Side-chain substitutions in a nanobody designed against an Actinoplanes PH domain-containing protein

The target is a PH domain-containing protein from Actinoplanes, and the sequence used may represent a single domain of it.

Target sequence: MSIDRTSPSTPRCGWAVYYADRRIVVTSWYVETRAGRYPIADLDGVLRHLDFRHQGRGPRWMEIRAVYRGVDVLLFGTRDKADFERVRRALIRAVEINSSPLP

Starting nanobody: EVQLQESGGGLVQAGGSLRLSCAASGSISDILVQGWYRQAPGKQREVVAVILLFGGEFYVDSVKGRFTISRDNAKNTVYLQMNSLKPEDTAVYYCNVGLGSDVAEEEWGKGTLVTVSS

Here is the predicted structure of the unmutated complex.
């Protein structure tokens, strides 16, 4: 059981879950993966989309990366373009809502 | 379809403790996010604590250090241990689960009343 006594930055908006599957959970306050839990407020910079093909062969590999407290982290990777776009849209929405002025 | 059954609410004096339980049944393999919310009279329902698929935990600031969310996967049950209770914690507490990859799908319990007297 993870005990999180190190509180993340105070959330800017109400709680919502934007996308979830067995690989990644994207919420208004956190992105959670098997590698870690990343408060949205602590992600610096723009989400980066990377495409790869090994030596011009094989299926395309797509990644979404971010900077978390000065460290480059992998948030999501897949060969499935539809999955990639679903996760990418959820991450963009989470970052945009967290940056937006609240009424 | 998922059904949720809360228990453990009641009347307690300030400084006391309660443990809420939320047992899930039905299509439980579809559950990806689980949490507790509360609604005080005349207020909007607010998040209290959430446990994420990989074990990440979130707490609203007003309960940090006092409340602990936990999960027993063998019993399909989520708990909220509430310590050092205050009168402002008085509310109906609801269990909630998010389902599938489109988490607009969710299920709510019927709620359990927690009353904290001074």
């Amino acid at each position: 059981m993870s005990i999180d006594r190190t509180s993340p930055s105070t959330p800017r908006c109400g709680w919502a879950v934007y996308y979830a599957d067995r690989r990644i959970v994207v919420t208004s306050w956190y992105v959670e993966t098997r590698a870690g839990r990343y408060p949205i407020a602590d992600l610096d910079g723009v989400l980066r989309h990377l495409d790869f093909r090994h030596q011009g062969r094989g299926p395309r590999w797509m990644e979404i990366r971010a900077v978390y407290r000065g460290v480059d982290v992998l948030l999501f990777g897949t060969r499935d373009k539809a999955d990639f776009e679903r996760v990418r849209r959820a991450l963009i929405r989470a970052v945009e809502i967290n940056s937006s002025p609240l009424p | 379809e998922v059904q949720l059954q809360e228990s453990g609410g009641g009347l307690v004096q300030a400084g006391g403790s309660l443990r809420l339980s939320c047992a899930a049944s039905g299509s439980i393999s579809d559950i990806l996010v689980q949490g507790w919310y509360r609604q005080a009279p005349g207020k909007q329902r607010e998040v209290v604590a959430v446990i994420l698929l990989f074990g990440g935990e979130f707490y609203v600031d007003s309960v940090k250090g006092r409340f602990t969310i936990s999960r027993d996967n063998a019993k399909n049950t989520v708990y909220l241990q509430m310590n050092s209770l205050k009168p402002e914690d008085t509310a109906v507490y609801y269990c909630n689960v998010g389902l599938g990859s489109d988490v607009a799908e969710e299920e709510w319990g019927k709620g359990t009343l927690v009353t904290v007297s001074s």

The site is a group of strands and loops, where target Trp15, Val17, Ala20, Trp29 and Tyr30 offer nonpolar surface alongside the charged Asp21, Arg22, Arg23, Glu32 and Arg34. The nanobody meets it with framework residues and all three CDR loops. Numbering is sequential along each chain and follows no antibody scheme. All structures and outcomes here are computed predictions of the interface, not measurements. Each round substitutes binder residues in the working design, the best so far.

Round 1 makes Ser101Thr and Val103Thr in CDR3, and the pair is predicted to be neutral. Position 101 trades a backbone hydrogen bond with target Ala20 for packing against Tyr19. Thr103 keeps valine's contact with target Val17 and hydrogen bonds to its backbone, but loses Ala20. Gains and losses appear to cancel, and the starting design is retained.

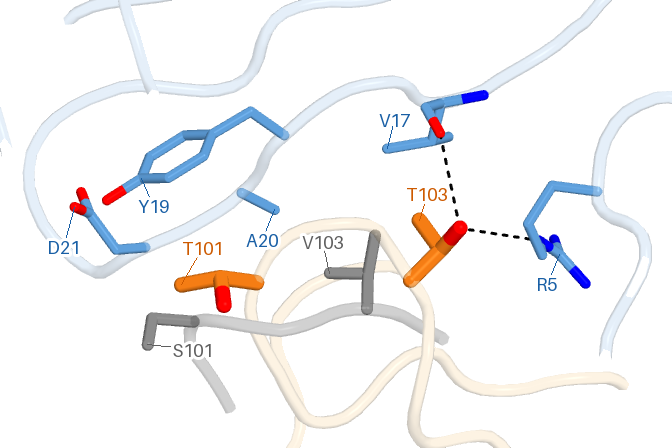
Ser101Thr and Val103Thr near target Val17, Tyr19 and Ala20, with the old binder overlaid on the new pose; old side chains are gray, new ones orange and target residues blue. Only one of the repeated predictions is pictured each time, with dashes for its possible hydrogen bonds; only those that persist from model to model count as bonds in the text.

Round 2 combines Phe58Val in CDR2 with Gly100Leu in CDR3 and scores far above the working design. Val58 keeps phenylalanine's contacts with target Trp29 and Tyr30 and adds Trp15, which binder Leu52 no longer touches. Gly100 only grazes target Ala20, whereas Leu100 packs against Asp21. A better fit among the aromatic rings and new surface from the leucine may both contribute. Both substitutions are carried forward.

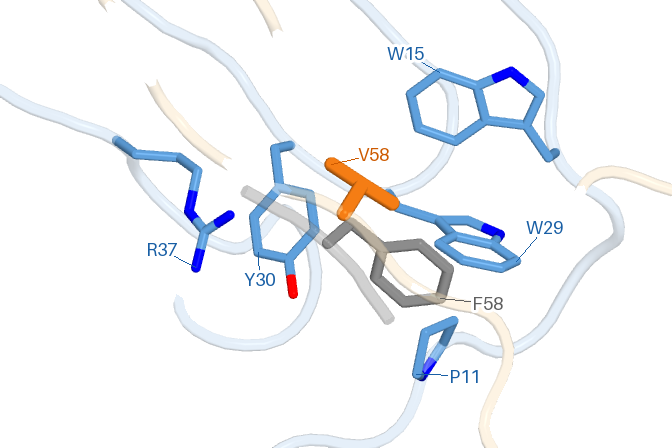
Phe58Val beside target Trp15, Trp29 and Tyr30.

In round 3, Ser101Ala and Ala104Ile in CDR3 are predicted to be beneficial. Ser101 by now only brushes target Ala20, and alanine has no steady contact. Position 104, previously clear of the target, lightly touches Tyr18 and Ala20. The longer nonpolar side chain may help, although such faint contacts hardly explain the gain. The pair enters the working design.

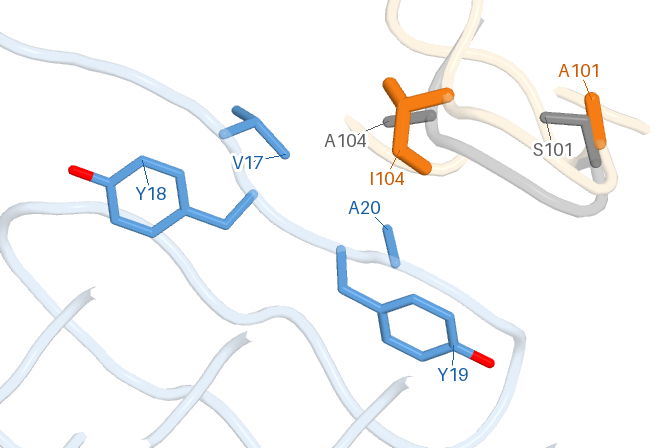
Ser101Ala and Ala104Ile near target Tyr18, Tyr19 and Ala20.

With Ser29Glu in CDR1 and Leu52His in CDR2, the round 4 variant is much less likely to bind, by the model. In the working design, the Ser29 backbone hydrogen bonds to target Arg22 and Leu52 packs against Glu32. The variant cannot be placed reliably, so its contacts are unknown. A polar ring may fit poorly in leucine's space. Neither change is kept.

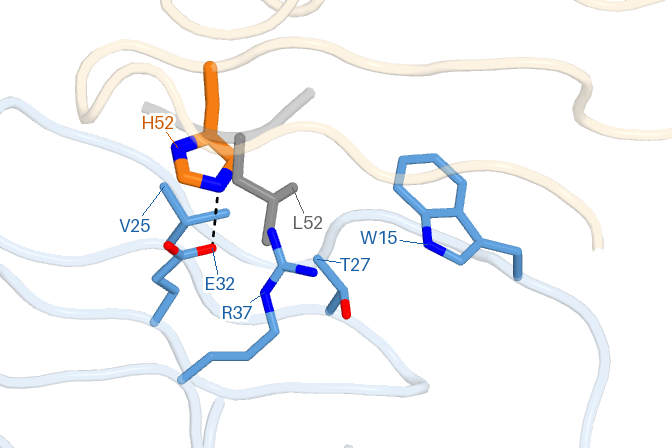
Leu52His among target Val25, Thr27, Glu32 and Arg37.

Round 5 pairs Leu32Asn in CDR1 with Phe54Ile in CDR2, and the result falls far below the working design. Leu32 ordinarily rests on target Ala20 and Asp21, while Phe54 spans Arg23, Glu32, Thr33 and Arg34 and bonds to Glu32 through its backbone. No dependable pose emerges, possibly because one change removes nonpolar surface and the other a broad, flat ring. The variant is discarded.

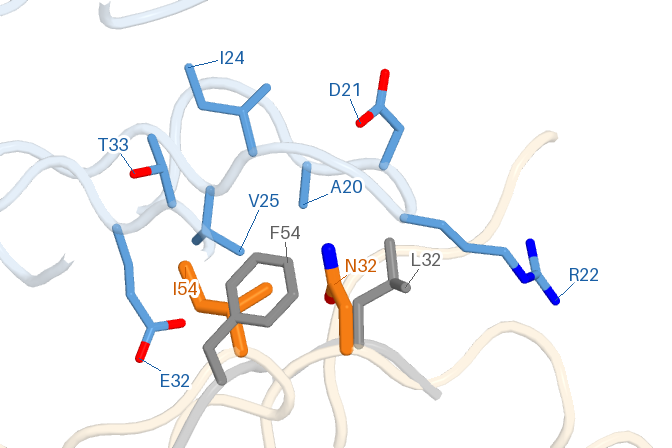
Leu32Asn and Phe54Ile overlaid on the earlier pose, near target Ala20, Asp21, Glu32 and Thr33.

Leu32Glu and Leu53Asn, in round 6, are predicted to be strongly deleterious. Leu53 in CDR2 packs against target Arg22 and Val25, with a backbone hydrogen bond to Glu32. The variant's placement is uncertain, but asparagine would cover Val25 less well, and glutamate at 32 would put negative charge beside target Asp21. Both leucines stay.

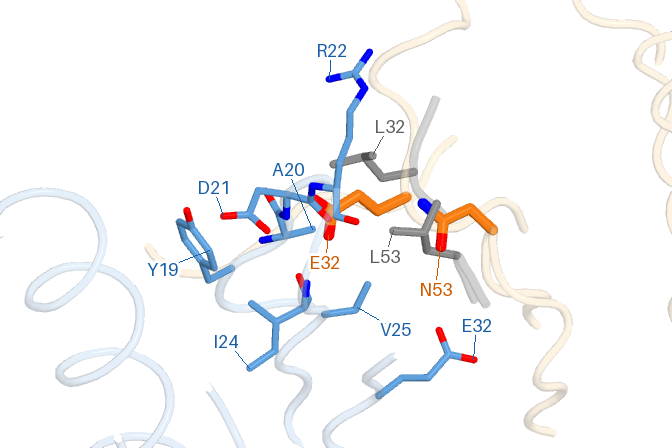
Leu32Glu and Leu53Asn overlaid on the earlier pose, near target Asp21, Arg22 and Val25.

Round 7 introduces Leu52Val and Ile104Arg, which score far below the working design and are dropped. No reliable complex is obtained. Valine may be too short to reproduce leucine's packing on target Glu32, and arginine brings a charge to a light nonpolar contact near Ala20. Their effects cannot be separated.

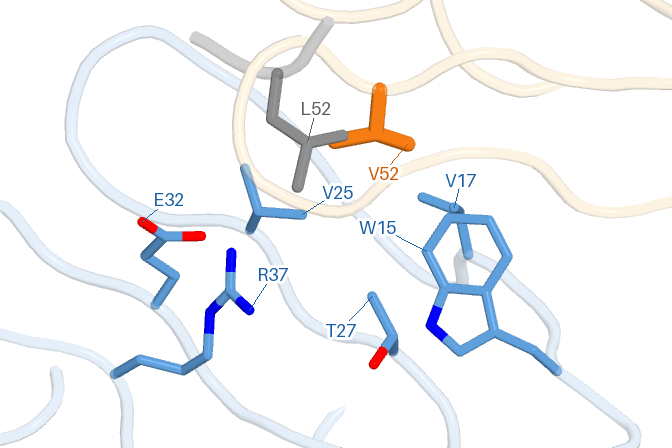
Leu52Val among target Val25, Thr27, Glu32 and Arg37.

In round 8, Leu52Tyr and Phe54Asp make binding much less likely, by the model. Both original residues pack on target Glu32, and the variant has no well-defined pose. Tyrosine may crowd position 52, while aspartate removes the ring at 54 and could repel Glu32. The working design is unchanged.

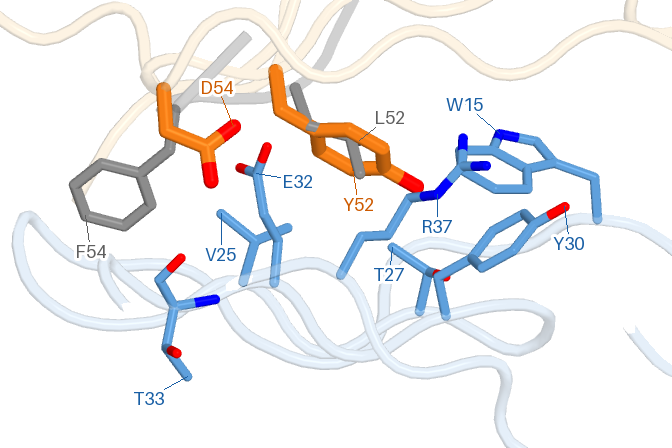
Leu52Tyr and Phe54Asp overlaid on the earlier pose, near target Glu32, Thr33 and Arg37.

Round 9 tests Leu53Lys with Phe54Lys, and the predicted effect is strongly deleterious. The model cannot settle on a pose. Lysine could in principle pair with target Glu32, but the residues it replaces also pack against Arg22, Arg23 and Arg34, where positive charge is probably unwelcome. The pair is rejected.

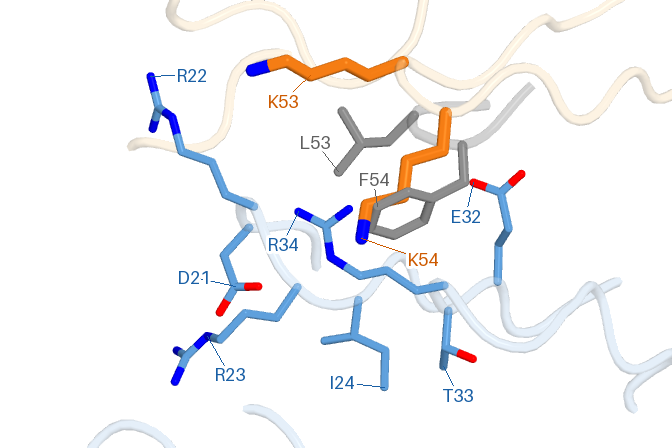
Leu53Lys and Phe54Lys overlaid on the earlier pose, near target Arg22, Arg23, Glu32 and Arg34.

The round 10 variant, Ser29Leu with Leu53Met, scores below the working design. Both positions keep their backbone hydrogen bonds, to target Arg22 and Glu32 respectively. Met53 still packs on Arg22 but loses Val25, suggesting that leucine's branched shape matters, although Leu29 may share the cost. Neither is retained.

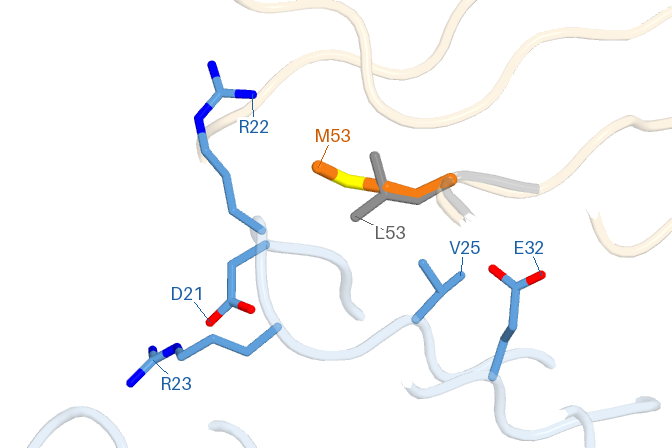
Leu53Met beside target Arg22, Val25 and Glu32.

Round 11 makes Leu53Val and Phe54Leu, a combination predicted to be strongly deleterious. Val53 reaches only target Arg22, and Leu54 only Glu32 and Thr33. Binder positions 53, 54 and 55 all lose their backbone hydrogen bonds to Glu32, and binder Val33 shifts from target Val25 to Val17. Smaller side chains seem to unseat the loop, and a new salt bridge from binder Asp102 to target Arg86 does not compensate. The variant is set aside.

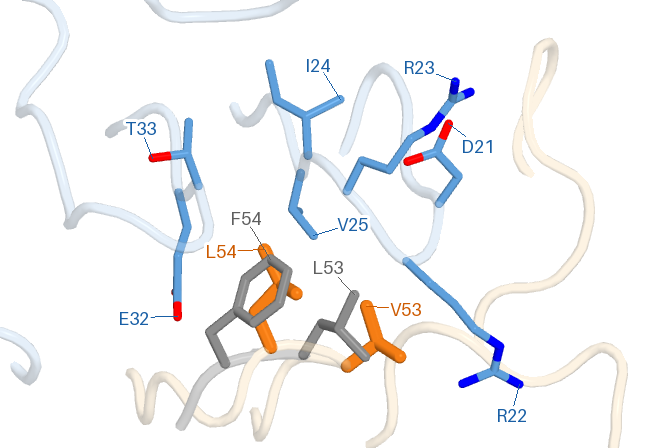
Leu53Val and Phe54Leu near target Arg22, Val25, Glu32 and Thr33.

Phe54Asp and Leu100Glu, in round 12, score far below the working design and are not adopted. There is no trustworthy pose to inspect. Each places a carboxylate where a nonpolar side chain packs on an acidic target residue, Glu32 for position 54 and Asp21 for position 100, so repulsion and lost packing are both plausible.

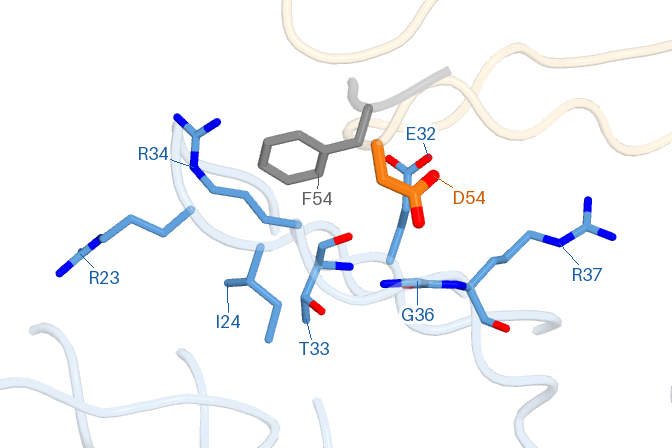
Phe54Asp overlaid on the earlier pose, near target Arg23, Glu32, Thr33 and Arg34.

Round 13 introduces Gly98His and Val103Pro in CDR3, and this variant is more likely to bind, by the model. His98 packs against target Val17, where glycine has no steady contact. Position 103 has no stable contact before or after, though proline may stiffen the loop. Binder Leu52 gains target Arg37, and Leu100 gains Arg22. Both substitutions join the working design.

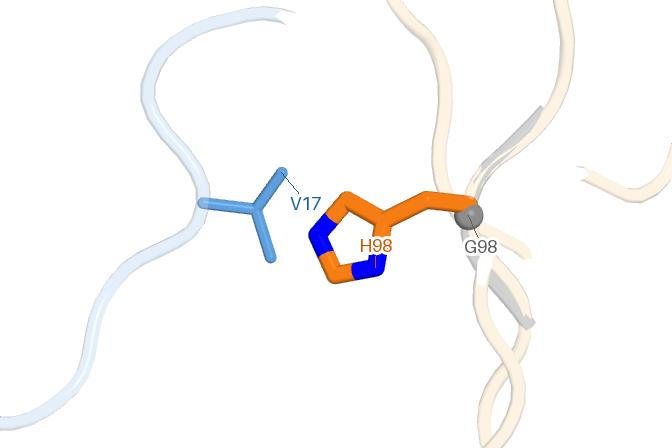
Gly98His beside target Val17.

In round 14, Gly56Lys in CDR2 and His98Met are predicted to be deleterious. Met98 still touches target Val17, and Lys56 keeps its backbone bond to Glu32 while adding packing on Tyr30, Glu32 and Arg37. However, binder Leu52 exchanges Arg37 for Trp15, Val25 and Thr27, binder Val33 loses Val25, and binder Glu57 loses its backbone bond to Arg37. The rearrangement may cost more than the added packing returns. Gly56 and His98 remain.

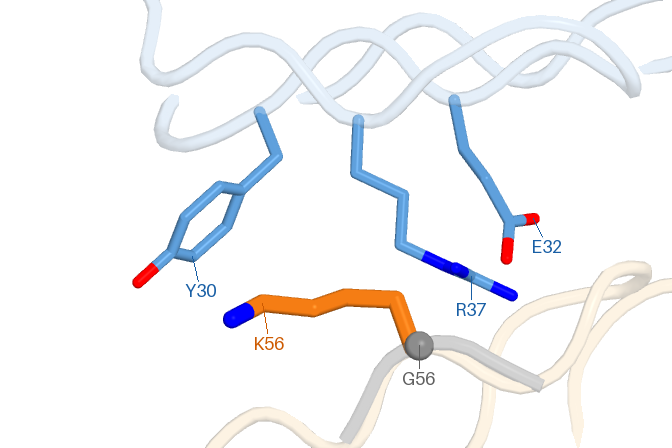
Gly56Lys beside target Tyr30, Glu32 and Arg37.

Round 15 combines Val33Arg in CDR1 with Leu52Ala and scores far below the working design. The variant has no credible placement. Arginine would force a long, charged group into valine's contact with target Val25, and alanine would probably leave a gap where leucine meets Glu32 and Arg37. Both are discarded.

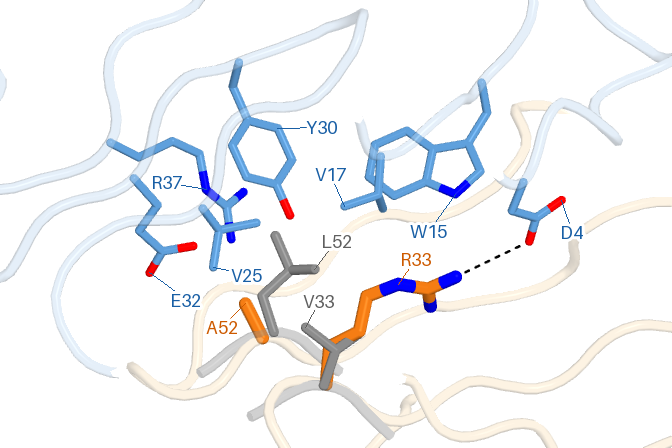
Val33Arg and Leu52Ala near target Val25, Glu32 and Arg37.

With Phe54Leu and Ile104Arg, round 16 yields a variant much less likely to bind, by the model. Leu54 keeps the backbone bond and most of phenylalanine's packing but misses target Arg23. Arg104 loses isoleucine's contact with Ala20 and finds no steady partner. The salt bridge from binder Asp30 to target Arg22 disappears, as does the Gly55 backbone bond to Glu32. Either substitution could be responsible, and neither is kept.

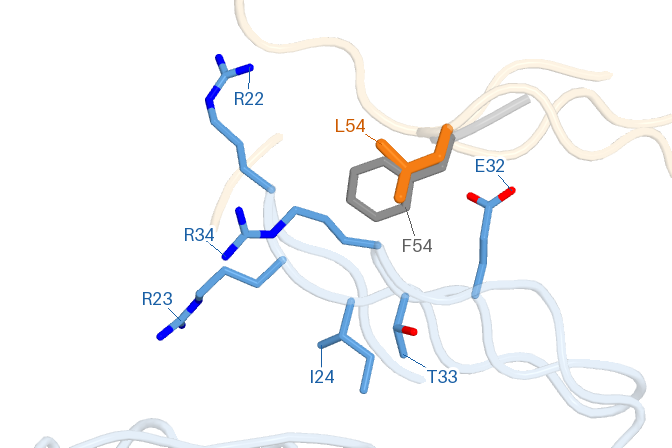
Phe54Leu among target Arg23, Glu32, Thr33 and Arg34.

Round 17 pairs Leu53Glu with Phe54Lys, which are predicted to be strongly deleterious and are rejected. Glutamate might complement target Arg22, and lysine Glu32, yet no convincing pose forms. This suggests that charge pairing cannot replace the nonpolar packing of Leu53 and Phe54.

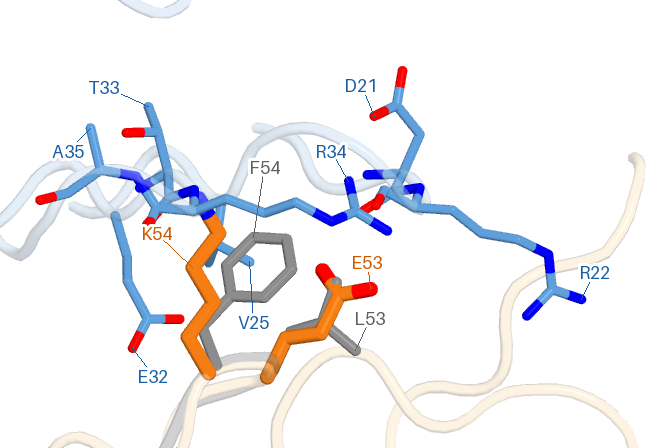
Leu53Glu and Phe54Lys overlaid on the earlier pose, near target Arg22, Val25, Glu32 and Arg34.

In round 18, Leu32Trp and Ile104Trp score far below the working design. Trp32 keeps target Ala20 and Asp21 and adds Arg22, while Trp104 moves from Ala20 to Val17. Binder Asp30 and Leu100 both lose their contacts with Arg22, and Leu52 loses Arg37. The bulky rings appear to disturb neighboring interactions, and they are not carried forward.

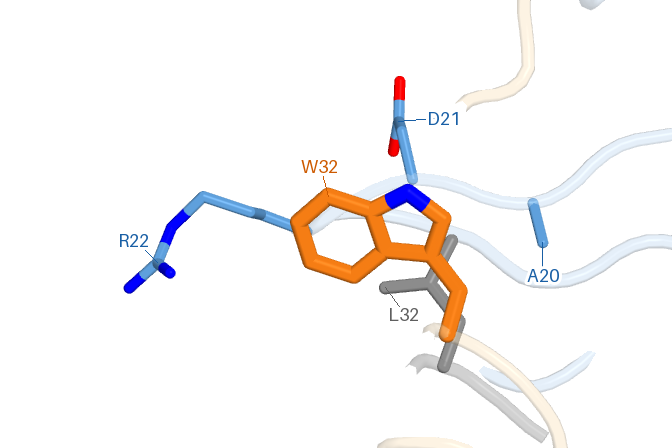
Leu32Trp beside target Ala20, Asp21 and Arg22.

The best design overall comes from round 13 and carries Phe58Val, Gly98His, Gly100Leu, Ser101Ala, Val103Pro and Ala104Ile. It scores far above the starting nanobody, with a confidently predicted interface.

Final nanobody: EVQLQESGGGLVQAGGSLRLSCAASGSISDILVQGWYRQAPGKQREVVAVILLFGGEVYVDSVKGRFTISRDNAKNTVYLQMNSLKPEDTAVYYCNVHLLADPIEEEWGKGTLVTVSS

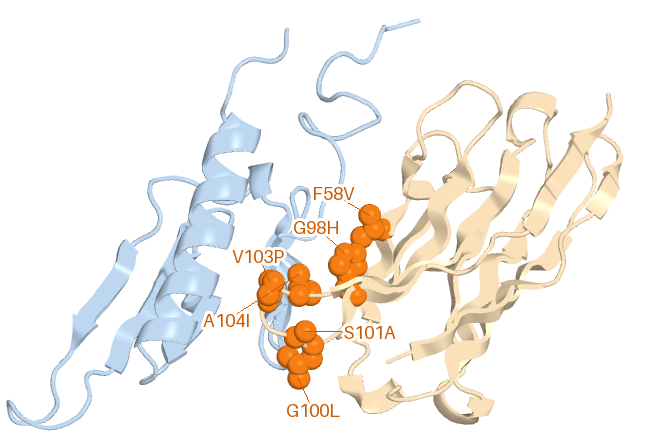
The whole final complex, with the target pale blue, the binder pale orange and side chains that differ from the start as orange spheres.

The predictions favor an intact CDR2 core, with leucine at 52 against target Glu32 and Arg37, leucine at 53 on Arg22 and Val25, and phenylalanine at 54 reaching from Arg23 to Arg34. The backbone of binder residues 53 to 56 hydrogen bonds to Glu32, and glycine at 56 appears to suit this arrangement. Binder Tyr37, Val47, Val50 and the compact Val58 cover the aromatic patch around target Trp15. In CDR1, the favored design has modest nonpolar side chains at 32 and 33, and Asp30 paired with target Arg22.

CDR3 appears most open to change. The predictions favor histidine at 98 on target Val17, leucine at 100 on Asp21 and Arg22, and isoleucine at 104 on Ala20, with Ala101 and Pro103 alongside and Asp102 paired with Arg86. They disfavor polar, charged or smaller residues at 52 to 54, polar residues at 32, and arginine or tryptophan at 104. Because every substitution is made in a pair, these assignments are inferences. Overall, this highly charged site is predicted to prefer well-fitted nonpolar side chains and backbone hydrogen bonds to added charge or bulk.